# Substitutions in a minibinder against Aste57867_19629

The target is the Aste57867_19629 protein of *Aphanomyces stellatus*.

Target sequence: MSTIKCVARVPMDLLTVQPPPPQHVPIDVSGHLMKRGKLNPAFQRRLFRLTDTELTYSRDGELRGAIPLAGILAVQPHVNESVARGLELVTRERTWIIAADDDADYSRWVDAICHQVPFDVVNILYRRMLQLPEVSDAGPNEVRLVLLPSYTVAETVVHIFECYENQVDAIRLHPHAAEDFVLQISDTTIVLGNGTMPLDNVEHVQYCLATKKTLCLTIVRPGGGNHQASMAQAPLTNELVF

Starting binder sequence: MRPRISASLQMFAAQLLRALEEFERDPNAKPPILIGGKVHYVTKEQFLVIYAQLMREYHRRRRRQRRR

The predicted pose of the binder on its target:
């Protein structure tokens, strides 16, 4: 299976500008987690408490330590075959390794901690991927994407709008704006008007895959001088489960 | 205020960010990625497929949140 490197044009006159949403109210969460000690490699049970500013842990009512949220550089899975549901909190002084008792607890704690830190890992990853040399020619109204051949036209439009919003913090799309648009192969008259069509049913996309060329797309309204849909064939699709 | 992203997507993205950093230092690296409780050592080509699948699911979830 291969990916498609794509540059998409998003004309500013097709977008609605909205203010960013207001900041969410902080939460106060507590519960027990297993924690590896600094000198002791065995996991020990601690009562954890998450506030607006720090994650503290205690034993028998006695405070044992605190992790200031402002000092957290990364929140990531602890990848170790011997440790189920492990989590790493990376700081300059130490990497804290903790583990949850079950999957629901793991999800609750990761959600709570990630909500309190000042960074969005998906957005950081997205912005780092934009620096790939394969897409170096993108302009101010363009977004760079990595697509699967199994993406439909409609999914690709949504993906382009979401990526563009991540590039420009002050712009929010109207919730249904993506439904009003289709794709045109850039600098051609070829319009991909069938929203349910997978990209790999399009002959030009097949050409880009075979030749490793960048797929260039433009978001357009249906009927804006458009004329012909591409030929279609149903592919087999494989997806990861998250 | 930003839309809340599920813990599973954030943790998966963290693995990919770490893997990307390894590829920037060594294009022939095989960084580990935990999928379904099993560790996979991935090539850059496999990494790109996994990234595209993550972004597909991330955008699907964000679209559902906005319709509310």
């Amino acid at each position: 299976m291969s990916t498609i490197k794509c540059v998409a044009r998003v004309p500013m006159d097709l977008l609605t500008v909205q203010p960013p949403p207001p900041q969410h109210v902080p939460i106060d969460v507590s519960g027990h987690l297993m924690k590896r000690g600094k000198l002791n490699p065995a996991f020990q049970r601690r009562l954890f408490r998450l506030t607006d500013t720090e994650l503290t842990y205690s034993r028998d009512g006695e405070l044992r330590g605190a992790i200031p949220l402002a000092g957290i550089l990364a929140v990531q899975p602890h990848v170790n075959e011997s440790v189920a549901r492990g989590l790493e909190l990376v700081t300059r002084e130490r990497t804290w390794i903790i583990a949850a008792d079950d999957d629901a607890d793991y999800s609750r704690w990761v959600d709570a901690i990630c909500h309190q830190v000042p960074f969005d890992v998906v957005n950081i990853l997205y912005r780092r991927m934009l620096q790939l040399p394969e897409v170096s020619d993108a302009g101010p109204n363009e977004v760079r994407l990595v697509l699967l051949p199994s993406y439909t036209v409609a999914e690709t439009v949504v993906h382009i709008f979401e990526c563009y919003e991540n590039q420009v913090d002050a712009i929010r799309l109207h919730p249904h704006a993506a439904e009003d648009f289709v794709l045109q192969i850039s600098d051609t008259t070829i319009v991909l008007g069938n929203g349910t069509m997978p990209l790999d049913n399009v002959e030009h996309v097949q050409y880009c895959l075979a030749t490793k060329k960048t797929l260039c797309l433009t978001i357009v309204r249906p009927g804006g001088g458009n004329h012909q849909a591409s030929m279609a064939q149903a592919p087999l699709t494989n997806e990861l489960v998250f | 205020m930003r839309p809340r992203i599920s813990a599973s997507l954030q943790m998966f993205a963290a693995q990919l960010l770490r893997a990307l950093e390894e590829f920037e230092r060594d294009p022939n690296a095989k960084p580990p990625i935990l999928i379904g409780g099993k560790v996979h050592y991935v090539t850059k080509e496999q990494f790109l497929v996994i990234y595209a699948q993550l972004m597909r699911e991330y955008h699907r979830r964000r679209r559902r949140q906005r319709r509310r």

None of these binders has been made or assayed, so every structure and binding effect is a prediction.

## M11E

With M11E, predicted binding is far weaker than for the starting design. M11, on the binder's first helix, nestles among target V75, Q76, P77, L87 and V110, whereas the mutant cannot be placed reliably. Burying a charge in this largely nonpolar site is probably too costly.

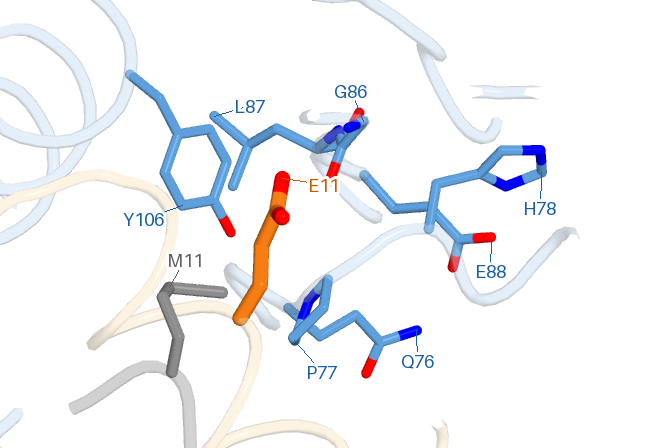
M11E is overlaid on the earlier pose near target Q76, P77 and L87, with the old side chain gray, the new one orange and target residues blue. Dashes in these pictures mark polar contacts in a single prediction; the discussion ignores those that don't recur across predictions.

## L20K

L20K sharply lowers predicted affinity relative to the starting design. The first-helix leucine lies against target R128 and M129, and no dependable pose emerges with lysine. A positive charge beside R128 is a likely cause, as is poorer hydrophobic contact.

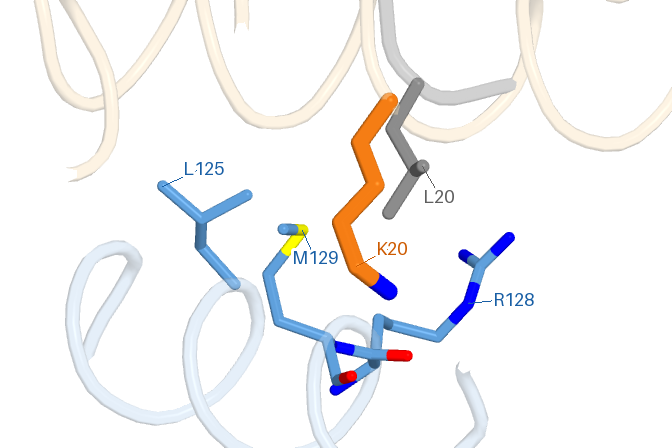
L20K is superimposed on the earlier pose beside target L125, R128 and M129.

## A7G/Y51F/H59F

A7G/Y51F/H59F outperforms the starting design in silico and becomes the best design so far. In the first helix, A7 touches target V110 and D111, while G7 forms a backbone hydrogen bond to D111. In the second helix, F51 retains the tyrosine's contacts with target L125 and M129 and exchanges V146 for Y126. F59 gives up the histidine's hydrogen bond to target H159 but rests against H159, E162 and now C163.

Binder R4 and Q10 also gain contacts with target H115 and C114, respectively. Better nonpolar packing may contribute, but no substitution can be credited individually.

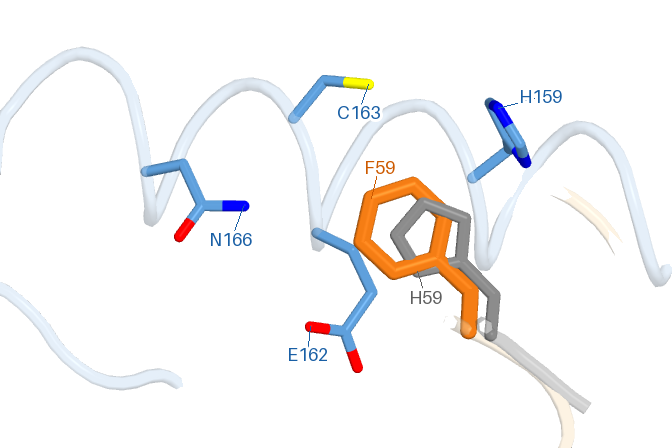
H59F is shown with target H159, E162, C163 and N166.

## E21K/E24Y

Adding E21K/E24Y to the best design so far makes predicted binding much weaker. Both first-helix glutamates form salt bridges with target R128, and the mutant has no trustworthy pose. Removing both acidic partners while introducing a positive charge plausibly explains the loss.

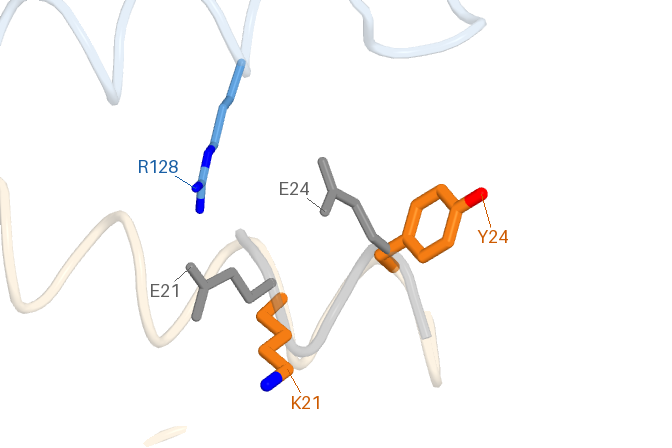
E21K and E24Y appear beside target R128.

## M11Q/L20Y/Y58F

The M11Q/L20Y/Y58F mutant greatly underperforms in silico. Its placement is uncertain, leaving only the former contacts as a guide. Glutamine brings a polar amide to the nonpolar site of binder M11, and tyrosine may crowd the space L20 occupies beside target R128 and M129. On the second helix, Y58F removes the hydroxyl available for hydrogen bonding to target D120. Any of these could be responsible.

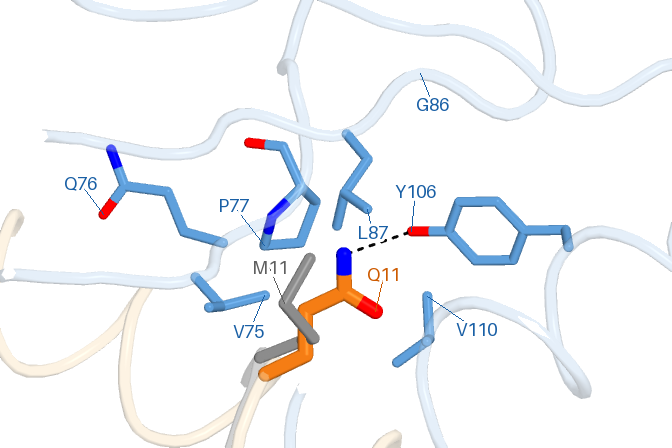
M11Q is drawn among target V75, P77, L87 and V110.

## Y58F/F59M

Predicted affinity is lower for Y58F/F59M than for the best design so far. F58 still touches target V122 but lacks the tyrosine's hydrogen bond to D120. M59 keeps contact with target E162 and trades H159 and C163 for Y126. Binder Q10 also loses its hydrogen bonds to target D120 and the V121 backbone. The cost could come from these polar losses or from the altered packing.

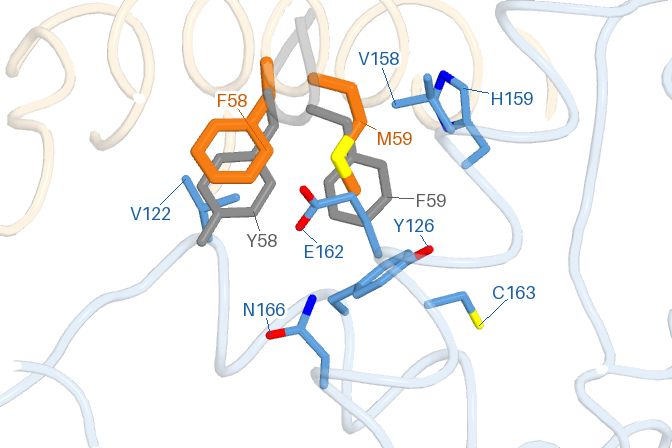
Y58F and F59M are shown with target V122, Y126, H159 and E162.

## A14P/E21K

A14P/E21K gives far weaker predicted binding. Beforehand, binder A14 touches target Q76 and binder E21 pairs with target R128; afterward, no clear binding mode is found. Proline lacks a backbone amide hydrogen and may disrupt the first helix, although this mutant alone cannot separate that effect from the charge reversal.

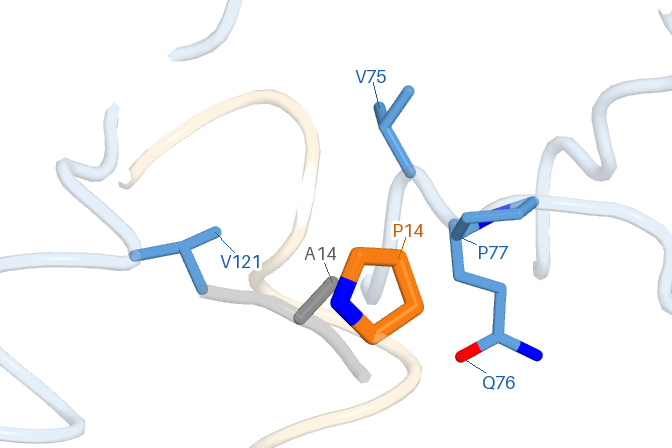
A14P is laid onto the earlier pose near target V75, Q76, P77 and V121.

## A13M/F51L

For A13M/F51L, predicted affinity is much lower. The small first-helix A13 sits against target V121 and V122, while binder F51 covers target L125, Y126 and M129. The mutant's pose is unresolved. Methionine may be too large for the former site, or leucine may cover the latter less well than an aromatic ring.

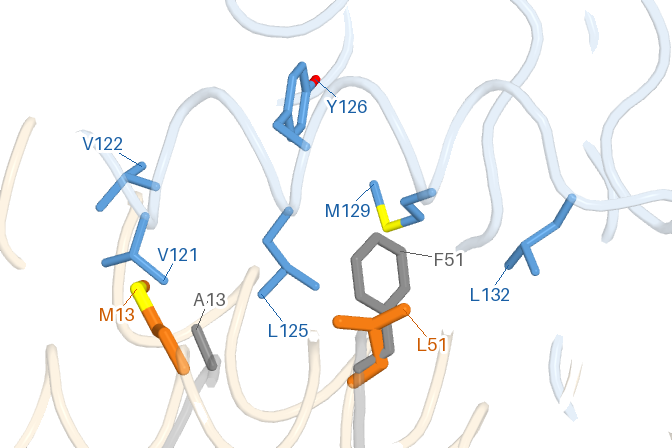
A13M and F51L appear with target V121, V122, L125, Y126 and M129.

## E21K

E21K alone leaves predicted binding essentially unchanged and is not carried forward. The salt bridge to target R128 disappears, yet lysine lies against that arginine despite their like charges. Binder Q10 loses its hydrogen bonds but touches target V121, and binder P32 and V39 reach target V79.

Binder E24 may be a sufficient partner for R128. The earlier losses involving E21K therefore point toward E24Y and A14P, either alone or in combination with the lysine.

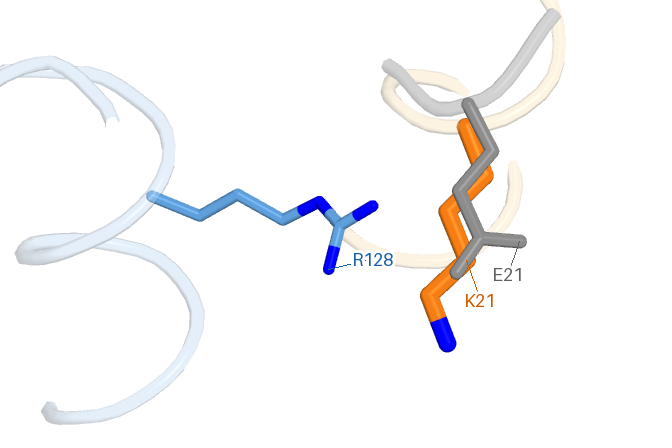
E21K is shown next to target R128.

## Q10E/R18A/R63K

In silico, Q10E/R18A/R63K underperforms the best design so far by a wide margin. Binder Q10 hydrogen-bonds to target D120 and the V121 backbone, while binder R18 and R63 touch target Q76 and V158, respectively. No reliable complex is obtained for the mutant. Glutamate cannot donate hydrogen bonds as glutamine does and may repel D120, but the arginine substitutions could also matter.

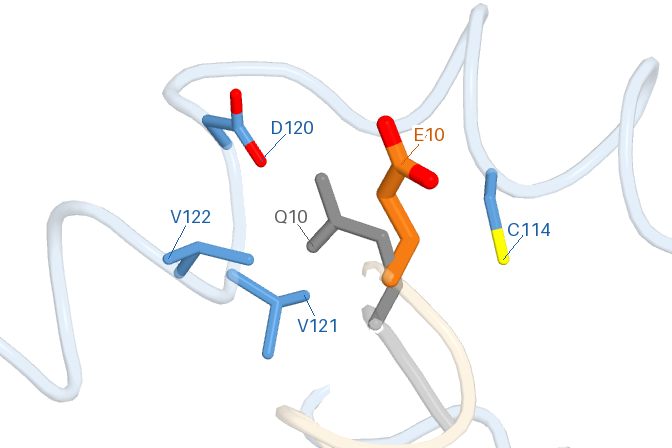
Q10E is drawn with target C114, D120, V121 and V122.

## Q15E/R62E

Predicted binding is far weaker with Q15E/R62E. First-helix Q15 leans on target P77, whereas E15 finds no lasting partner. On the second helix, R62 forms salt bridges with target E162 and E165, but E62 puts a negative charge near E162. Repulsion and lost packing are both plausible causes.

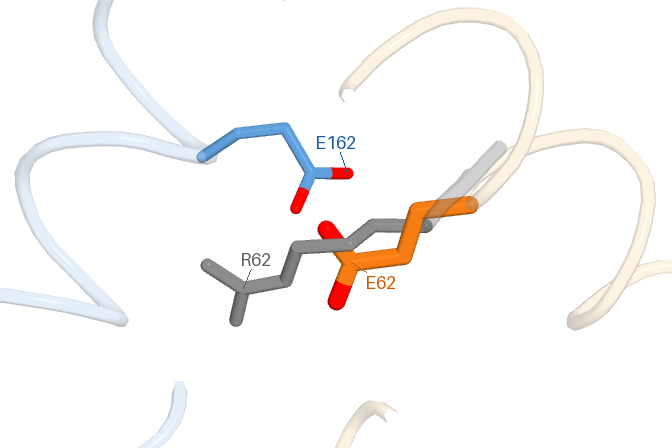
R62E appears near target E162, with the old binder laid onto the new pose.

## F59Q

F59Q has higher predicted affinity and becomes the best design so far. Phenylalanine contacts target H159, E162 and C163, while glutamine makes no persistent contact, so local packing does not explain the gain.

The binder shifts, however. Its K44 forms a salt bridge with target E134, and its P32 and V39 meet target V79. Binder M55, R56 and Y58 lose their respective interactions with target V122, E155 and D120. The benefit may come from this overall repositioning.

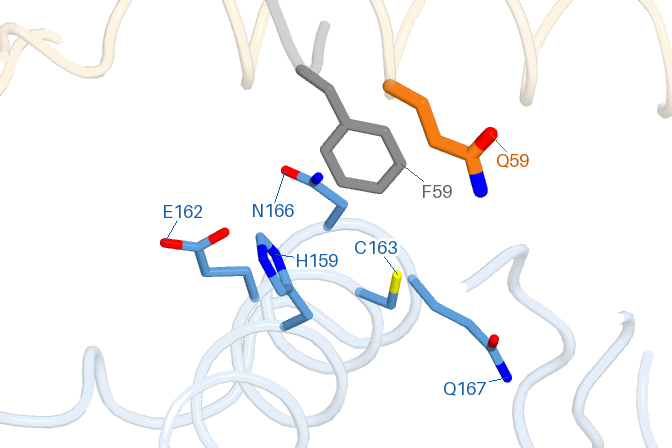
F59Q is shown with target H159, E162, C163 and N166.

## G7A/S8A/A52R

G7A/S8A/A52R greatly underperforms the Q59 design in silico. Before substitution, the binder's G7 backbone hydrogen-bonds to target D111, its S8 only grazes target V110 and D111, and its second-helix A52 has no consistent partner. The mutant cannot be positioned with confidence. A methyl group at position 7 might hinder the backbone's close approach, but that effect is not isolated.

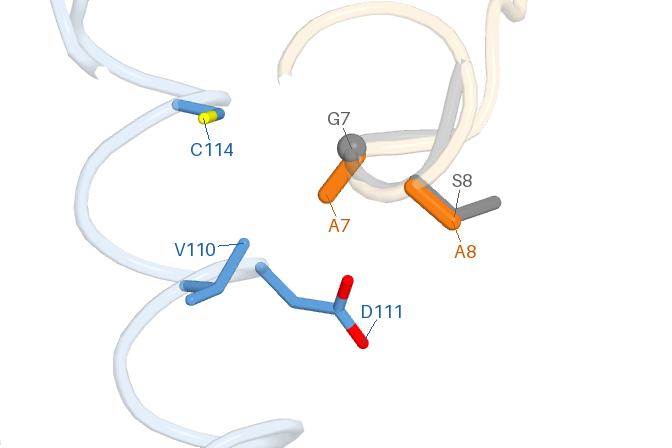
G7A and S8A appear beside target V110, D111 and C114.

## A52R/Q59F

With A52R/Q59F, predicted binding is stronger, making this the best design so far. Unlike alanine, R52 reaches the target, hydrogen-bonding to the E134 backbone. Replacing the unengaged glutamine, F59 now rests on target P140 rather than its former partners. Binder M55 regains target V122, while binder R18 loses contact with target Q76 and P77.

Either substitution may help, and the value of F59 seems to depend on the pose. Because R52 is tolerated here, G7A/S8A becomes the likelier source of the preceding loss.

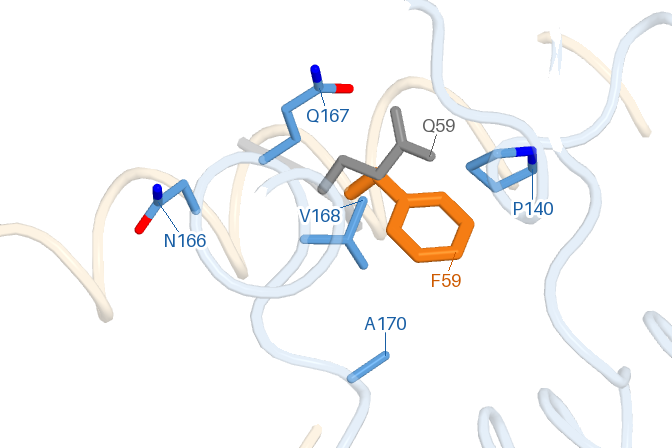
Q59F is drawn with target P140, N166, Q167 and V168.

## A13V

A13V makes predicted affinity much lower and is not kept. Alanine contacts target V121 and V122, whereas valine contacts V121 and L125 in a different pose. Together with the mutant containing A13M, this suggests little room for a larger side chain.

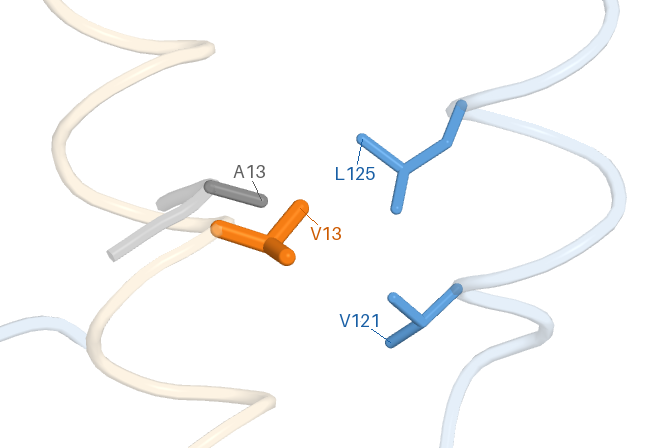
A13V is shown near target V121 and L125, with the old binder superimposed on the new pose.

## The resulting design

The best design overall is A7G/Y51F/A52R/H59F, whose predicted binding is far stronger than that of the starting design. Its interface is modelled with confidence.

Final binder sequence: MRPRISGSLQMFAAQLLRALEEFERDPNAKPPILIGGKVHYVTKEQFLVIFRQLMREYFRRRRRQRRR

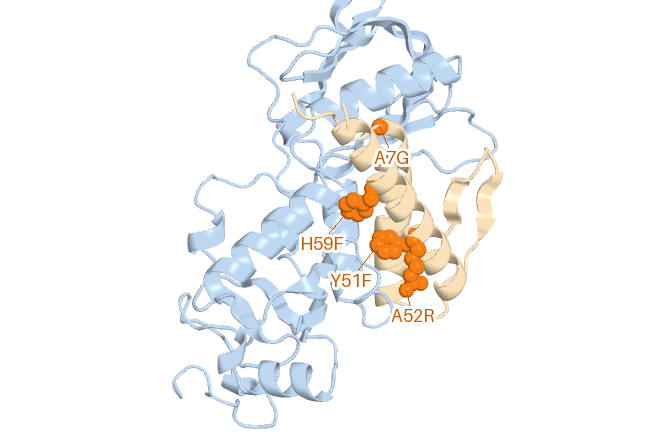
The whole complex shows the target in pale blue, the binder in pale orange and the side chains that differ from the start as orange spheres.

## What the target wants from a binder

The predictions favor a first helix with nonpolar side chains: M11 in the target site around L87 and V110, and L16, L17 and L20 along the target helix bearing L125, R128 and M129. They favor a small residue at binder position 13, and probably glycine at 7 and a neutral amide at 10. Target R128 appears to want an acidic partner, although binder E21 is dispensable while E24 remains.

On the second helix, the favored design places F51 against target L125 and M129, K44 and R52 at target E134, and F59 on target P140. These are supported as a combination, and the preferred residue at 59 varies with context.

The predictions argue against glutamate at binder position 11, lysine at 20 and added bulk at 13. Less certainly, since they occur only alongside other substitutions, proline at 14 and new acidic residues facing target D120 or E162 are also disfavored.